Scientist: The target is an RNA-binding protein from Variovorax, with this sequence: MARLWLGNVESGVSEEEIGTFLMKFGFPAFSELQHVADDGSPLAVIVDFSNVDSEALRNLKERIHDLYWGKGRIVARVLKDDLA

The starting minibinder is: SVEQYREVAEEAIRLAREVLEEYRGLGGDPALFEEWADKMNDAIGFFYREGNALEPIFEKMSASERAEVDRIMDEAKRELRRLDRELERLGEQ

Predicted complex (target, then binder):
């Protein structure tokens, strides 16, 4: 289980569109997706991958970080699973 | 083989350069930028998806062969990102 944070995603982009984008770069299918922002600003989402560890996800996120998608360059980070 | 990785890298770069040159031929029209950025993302995606498909071959390589593949793929990543940034610069004009 590993979690990907995507920022600066254009508002109105669907879960399906996000999944399709990620799979274009060889990501596995995600297990869950959660929206973080709610005020109409560029959205952030958290994407969960049940079959990928954090190290593998860190390599995968390098494929997409800072690519232009929609209306801007996306930000990708791998979230830590330890102490909240 | 190492040559299979080189072929993936060269094809991805060829596709990305084609996207860039087509957009340049359209005058770098900002109204079209999002469409061509999507095409650039397709070329970069091809690179990673085709590279993934060669993983079984990489696992059977010697250390020196793996080092050569790493060099080839790292150089290609840098060139693909350079072409992506150049596409953006054209759209800003």
């Amino acid at each position: 289980m590993a979690r990907l944070w995507l920022g600066n995603v254009e508002s109105g982009v669907s879960e399906e569109e996000i999944g399709t984008f990620l799979m274009k770069f060889g990501f596995p299918a995600f297990s869950e997706l959660q929206h973080v922002a709610d005020d109409g600003s560029p959205l952030a989402v958290i994407v969960d991958f049940s079959n990928v560890d954090s190290e593998a996800l860190r390599n995968l996120k390098e494929r997409i970080h800072d690519l232009y998608w929609g209306k801007g360059r996306i930000v990708a980070r791998v979230l830590k699973d330890d102490l909240a | 083989s190492v040559e299979q990785y080189r072929e993936v890298a060269e094809e991805a770069i060829r596709l990305a350069r084609e996207v860039l040159e087509e957009y340049r031929g359209l005058g770098g029209d900002p109204a079209l930028f999002e469409e061509w950025a999507d095409k650039m993302n397709d070329a970069i995606g091809f690179f990673y998806r085709e590279g993934n498909a060669l993983e079984p071959i990489f696992e059977k390589m010697s250390a020196s062969e793996r080092a050569e593949v790493d060099r080839i793929m790292d150089e290609a990543k840098r060139e693909l990102r350079r072409l992506d940034r150049e596409l953006e610069r054209l759209g800003e004009q």

All structures and binding outcomes here are computed, not measured.

In the first round, do Y48L and R49Q together reduce the binder's predicted affinity for the target?

Colleague: Yes, they reduce it sharply. On the binder's second helix, Y48 rests against the target's F25 and R63, while R49 lies against target K24. With leucine and glutamine there, the binder cannot be placed reliably. Losing the ring, the long arginine side chain or both may be responsible. The starting sequence remains the working design.

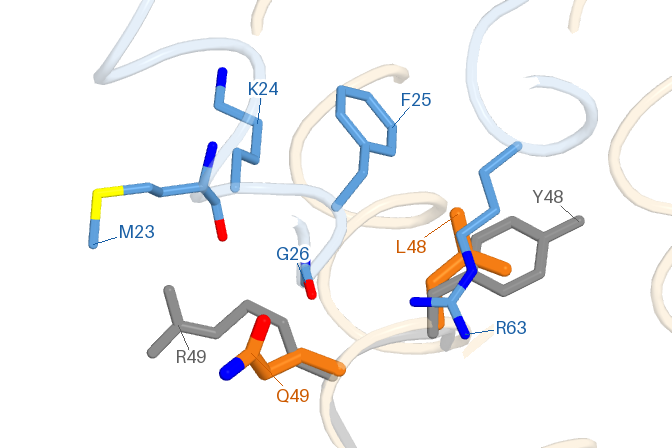
Y48L and R49Q laid onto the earlier pose near target K24, F25 and R63, with old side chains gray, new ones orange and target residues blue. Here and below, any dashes link polar atoms that lie close in one sampled model; the text follows the consensus of the predictions, so the two can differ.

Scientist: How does Y48R alone alter the modelled interaction?

Colleague: It is greatly diminished. Arginine still touches the target's R63 and hydrogen-bonds to the backbone of E62, R63 and H65, but the contact with F25 goes. The binder shifts, gaining contacts with target L67 while its A37 leaves target Y68. The new bonds apparently cannot replace an aromatic ring, so tyrosine stays.

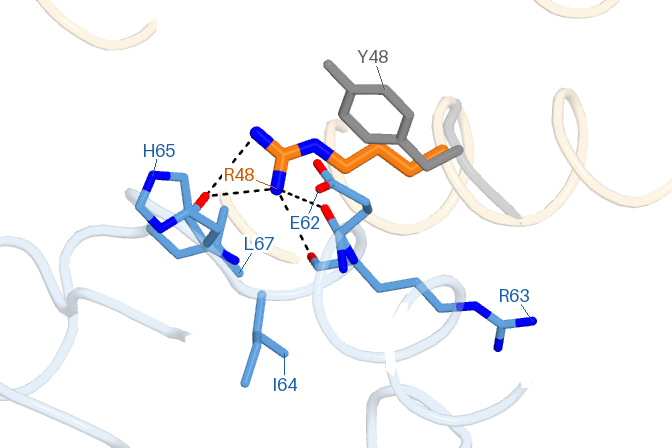
Y48R near target E62, R63 and H65, with the old binder laid onto the new pose.

Scientist: Is predicted binding tighter or looser after D42E with D84E?

Colleague: Much looser. Both swaps lengthen an acid by one carbon. On helix 2, E42 keeps the salt bridge to target K24. On helix 3, E84 gives up the bridge to target R73 and instead meets L67 and the backbone of Y68. Binder A37 also loses target Y68. Reach seems to matter as well as charge, though neither swap can be singled out.

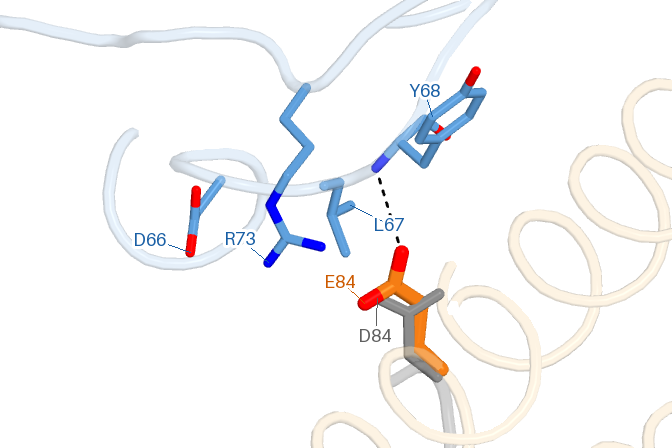
D84E with target L67, Y68 and R73.

Scientist: Is computed binding enhanced by R81F?

Colleague: No, it is severely diminished. From helix 3, R81 hydrogen-bonds to the target's backbone at E62 and H65. A phenylalanine side chain cannot donate those bonds, which may be why no dependable arrangement of the complex emerges.

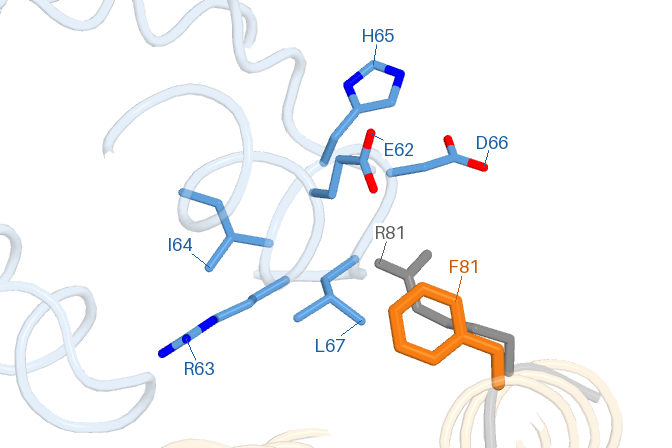
R81F with target E62, R63 and H65.

Scientist: Would you label the predicted effect of D42L beneficial, detrimental or neutral?

Colleague: Strongly detrimental. Leucine is branched like aspartate but has no charge to pair with the target's K24, and the binder's position becomes uncertain. As this swap comes alone, it suggests that the salt bridge is an important anchor.

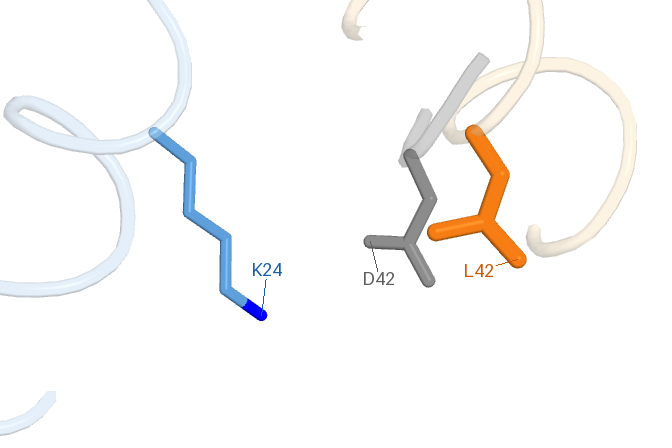
D42L with target K24.

Scientist: Does D42N with R85E reduce the expected affinity?

Colleague: Yes, by a wide margin. Asparagine keeps the shape of binder D42 but removes the charge facing target K24. R85E could relieve repulsion from target R73, yet it also replaces the partner of target D66 with another acid. No trustworthy pose results, and either broken charge pair could contribute.

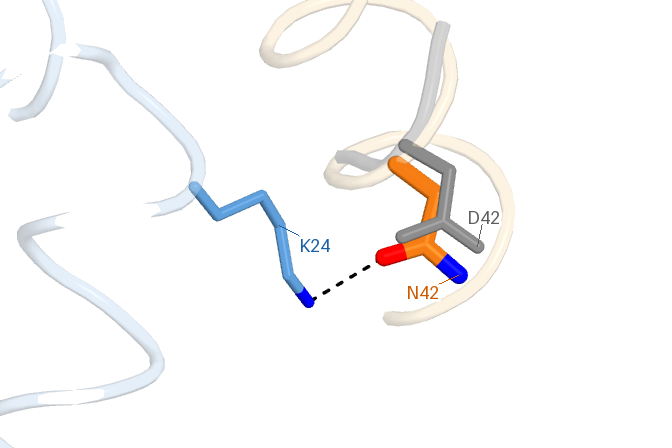
D42N with target K24.

Scientist: What do F33Y and E34A do to the predicted interaction?

Colleague: They enhance it, and both enter the working design. On helix 2, Y33 keeps the ring contact with target Y68, and its hydroxyl adds a hydrogen bond to target R73. Binder E34 lies against target G70 but also near the target's negative E10. Alanine removes that like-charge pairing and only grazes target Y68 and G70. The gain could come from the new bond, reduced repulsion or both.

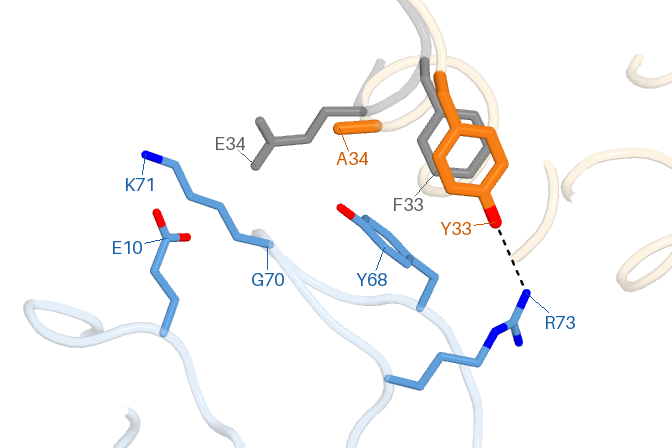
F33Y and E34A with target E10, Y68, G70 and R73.

Scientist: Tighter or looser in the predictions after D42Q and G45S?

Colleague: Far looser than the new working design. Q42 loses the salt bridge to target K24 and finds no lasting partner. Serine presses on target K24 and F25, which glycine only brushes, while the binder's N41, R49 and N52 each lose a contact. It may crowd a close approach of helix 2, but the missing charge could also account for the loss.

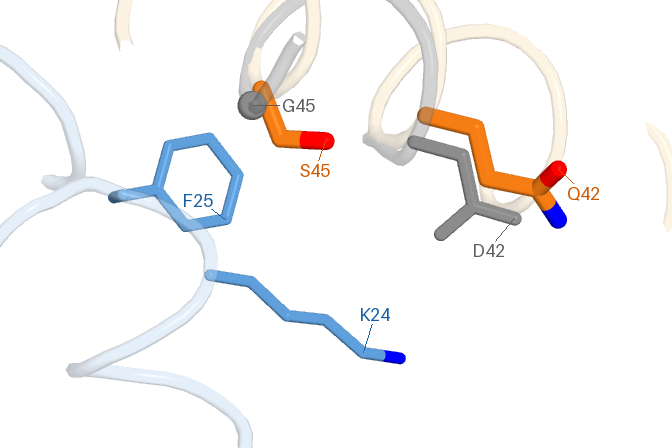
D42Q and G45S with target K24 and F25.

Scientist: Is modelled binding enhanced by Y33F with D84S?

Colleague: No, it is much diminished. F33 still sits against target Y68 but cannot hydrogen-bond to R73, and S84 loses the salt bridge to that same arginine without gaining a stable replacement. Both swaps take a partner from target R73, which suggests that surrounding it with oxygen atoms is valuable.

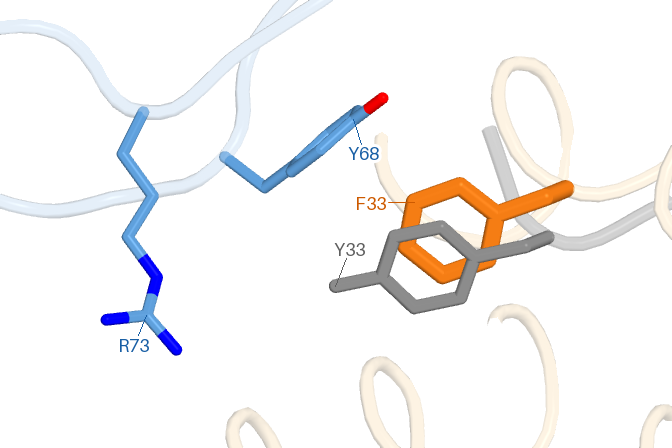
Y33F with target Y68 and R73.

Scientist: Which label fits the prediction for A37K with R49E?

Colleague: Detrimental, heavily so. Lysine adds length where the binder's small A37 meets target Y68, and glutamate replaces the arginine lying along target K24. An acid near a lysine sounds attractive, but this variant has no convincing bound position, so the effects cannot be separated.

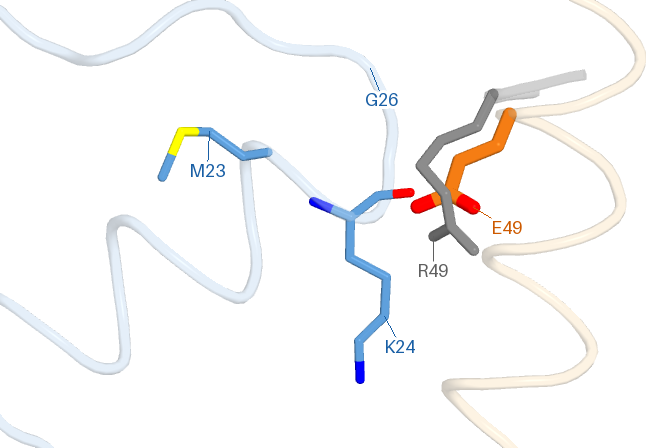
R49E with target M23, K24 and G26.

Scientist: Does N52D reduce the computed affinity?

Colleague: No, it raises it. On helix 2, N52 hydrogen-bonds to the target's R63 and the backbone of G26. Aspartate gives up the backbone bond but forms a salt bridge with R63, adding charge at almost the same size. That seems to outweigh what is lost, including the contact of binder Y48 with target F25. D52 joins the working design.

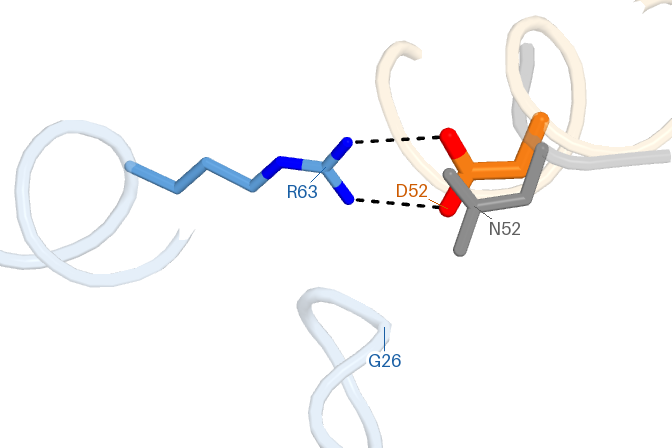
N52D with target G26 and R63.

Scientist: How does A37G change the predicted interaction?

Colleague: It weakens it greatly. The methyl group of binder A37 touches target Y68, whereas glycine holds no lasting contact, and binder Y33 loses its bond to target R73. Glycine may also make helix 2 less stable.

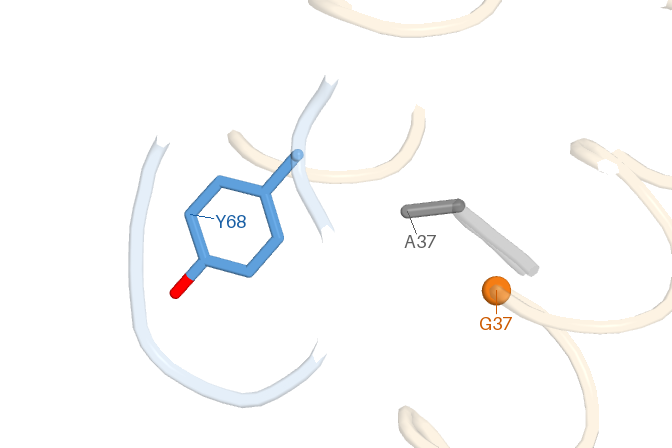
A37G with target Y68.

Scientist: Is modelled binding tighter or looser after Y48W?

Colleague: Neither, really. Tyrosine now leans on target R63, while tryptophan reaches both R63 and F25. There appears to be room for a larger aromatic ring, but the extra contact brings no clear advantage, and the working design keeps Y48.

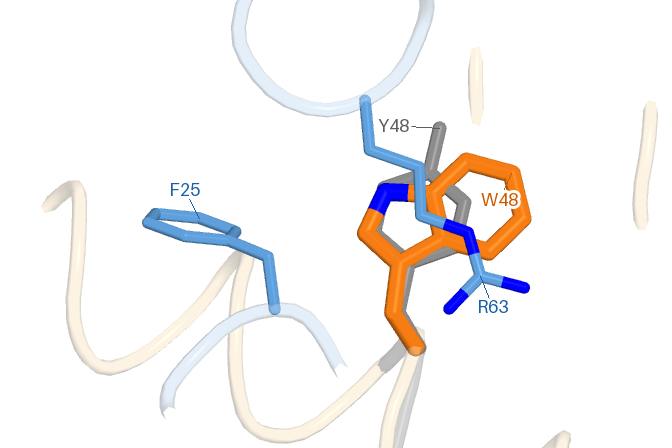
Y48W with target F25 and R63.

Scientist: Is expected binding enhanced by Y48F with E88V?

Colleague: No, it is greatly diminished. F48 contacts target F25 and R63, but on helix 3, V88 trades the salt bridge with target R73 for contact with Y68. Binder Y33 and A37 come away from target Y68, and Y33 also loses target R73. A new bridge from binder D38 to target K24 does not compensate. The disruption hints at E88V, though this round does not isolate it.

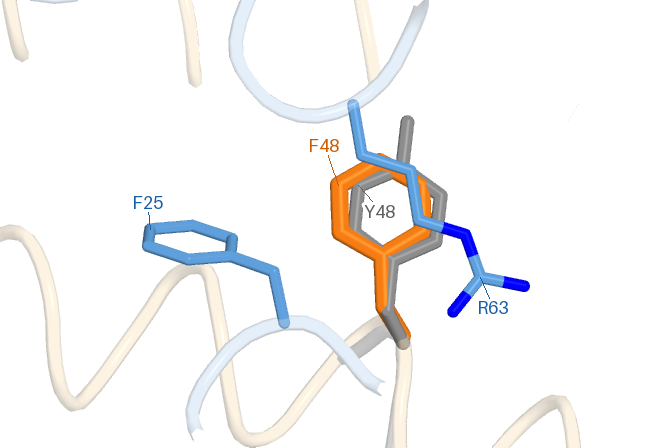
Y48F with target F25 and R63.

Scientist: Are I44V and R49W predicted to be beneficial, detrimental or neutral?

Colleague: Detrimental. The smaller V44 still meets target F25. Tryptophan, however, only skims target M23 and K24, where R49 bonds to the backbone of the first and rests on the second. Binder N41 moves from target F25 to L67, and binder R81 loses L67. Either swap could disturb this packing.

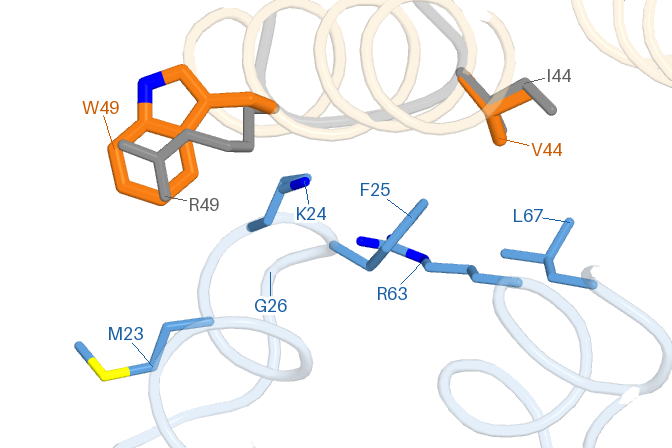
I44V and R49W with target M23, K24, F25 and L67.

Scientist: Does A37K alone reduce the modelled affinity?

Colleague: Yes, steeply. Lysine keeps contact with target Y68 and bonds to its backbone, but binder N41 loses its own bond there. Binder Y33 and R81 also lose bonds to target R73 and H65, respectively. Taken with A37G, this suggests a space that fits a methyl group.

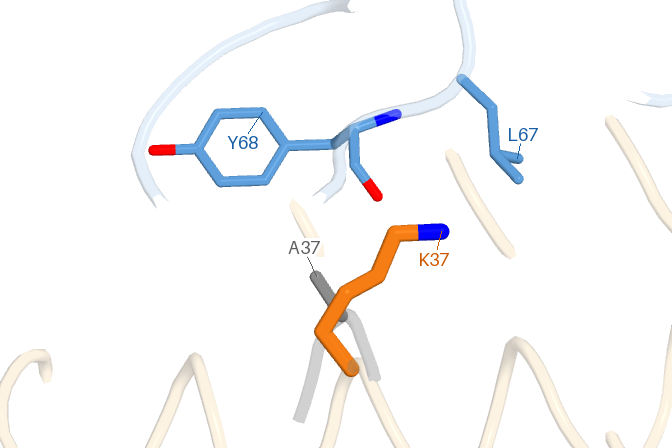
A37K with target L67 and Y68.

Scientist: How does N41Y alter the computed interaction?

Colleague: It is much diminished. On helix 2, tyrosine retains asparagine's contact with target F25 and its bond to the Y68 backbone, and adds contact with L67. These contacts don't explain the loss.

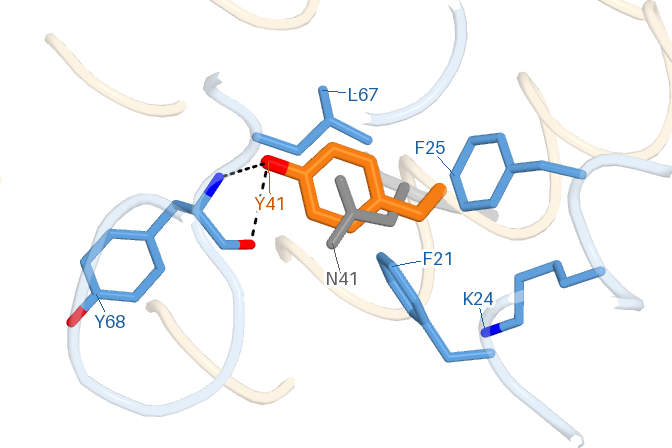
N41Y with target F25, L67 and Y68.

Scientist: Tighter or looser predicted binding after Y48Q?

Colleague: Far looser. Glutamine still touches target R63 and even hydrogen-bonds to it. As with arginine here, a polar bond seems a poor substitute for a broad aromatic face.

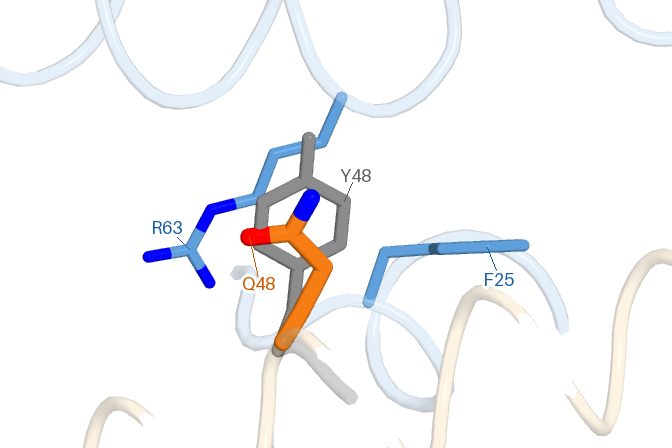
Y48Q with target F25 and R63.

Scientist: Which design comes out best overall?

Colleague: The one carrying F33Y, E34A and N52D, which is predicted to bind far better than the start, with a confidently modelled interface: SVEQYREVAEEAIRLAREVLEEYRGLGGDPALYAEWADKMNDAIGFFYREGDALEPIFEKMSASERAEVDRIMDEAKRELRRLDRELERLGEQ

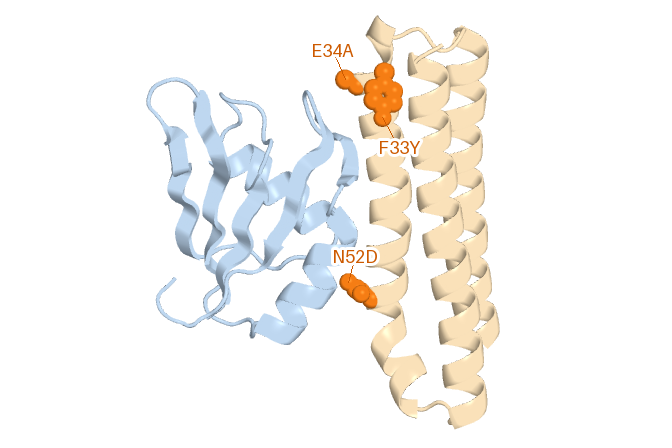
The whole final complex, with the target pale blue, the binder pale orange and side chains that differ from the start as orange spheres.

Scientist: What does this target want from a binder?

Colleague: The predictions favor acids facing its basic residues: binder D42 for target K24, D52 for R63, and D84 and E88 for R73, supported by the hydroxyl of binder Y33. Binder R85 pairs with target D66, while binder N41, R49 and R81 bond to the target's backbone. For packing, the predictions favor Y33 and a small A37 against target Y68, I44 against target F25, and tyrosine or tryptophan at 48 against target R63.

They argue against neutralizing those acids, lengthening D42 and D84 together, putting rings at 41 or 81, removing the ring at 48, or using glycine or lysine at 37. An acid at 34, near target E10, may also be best avoided.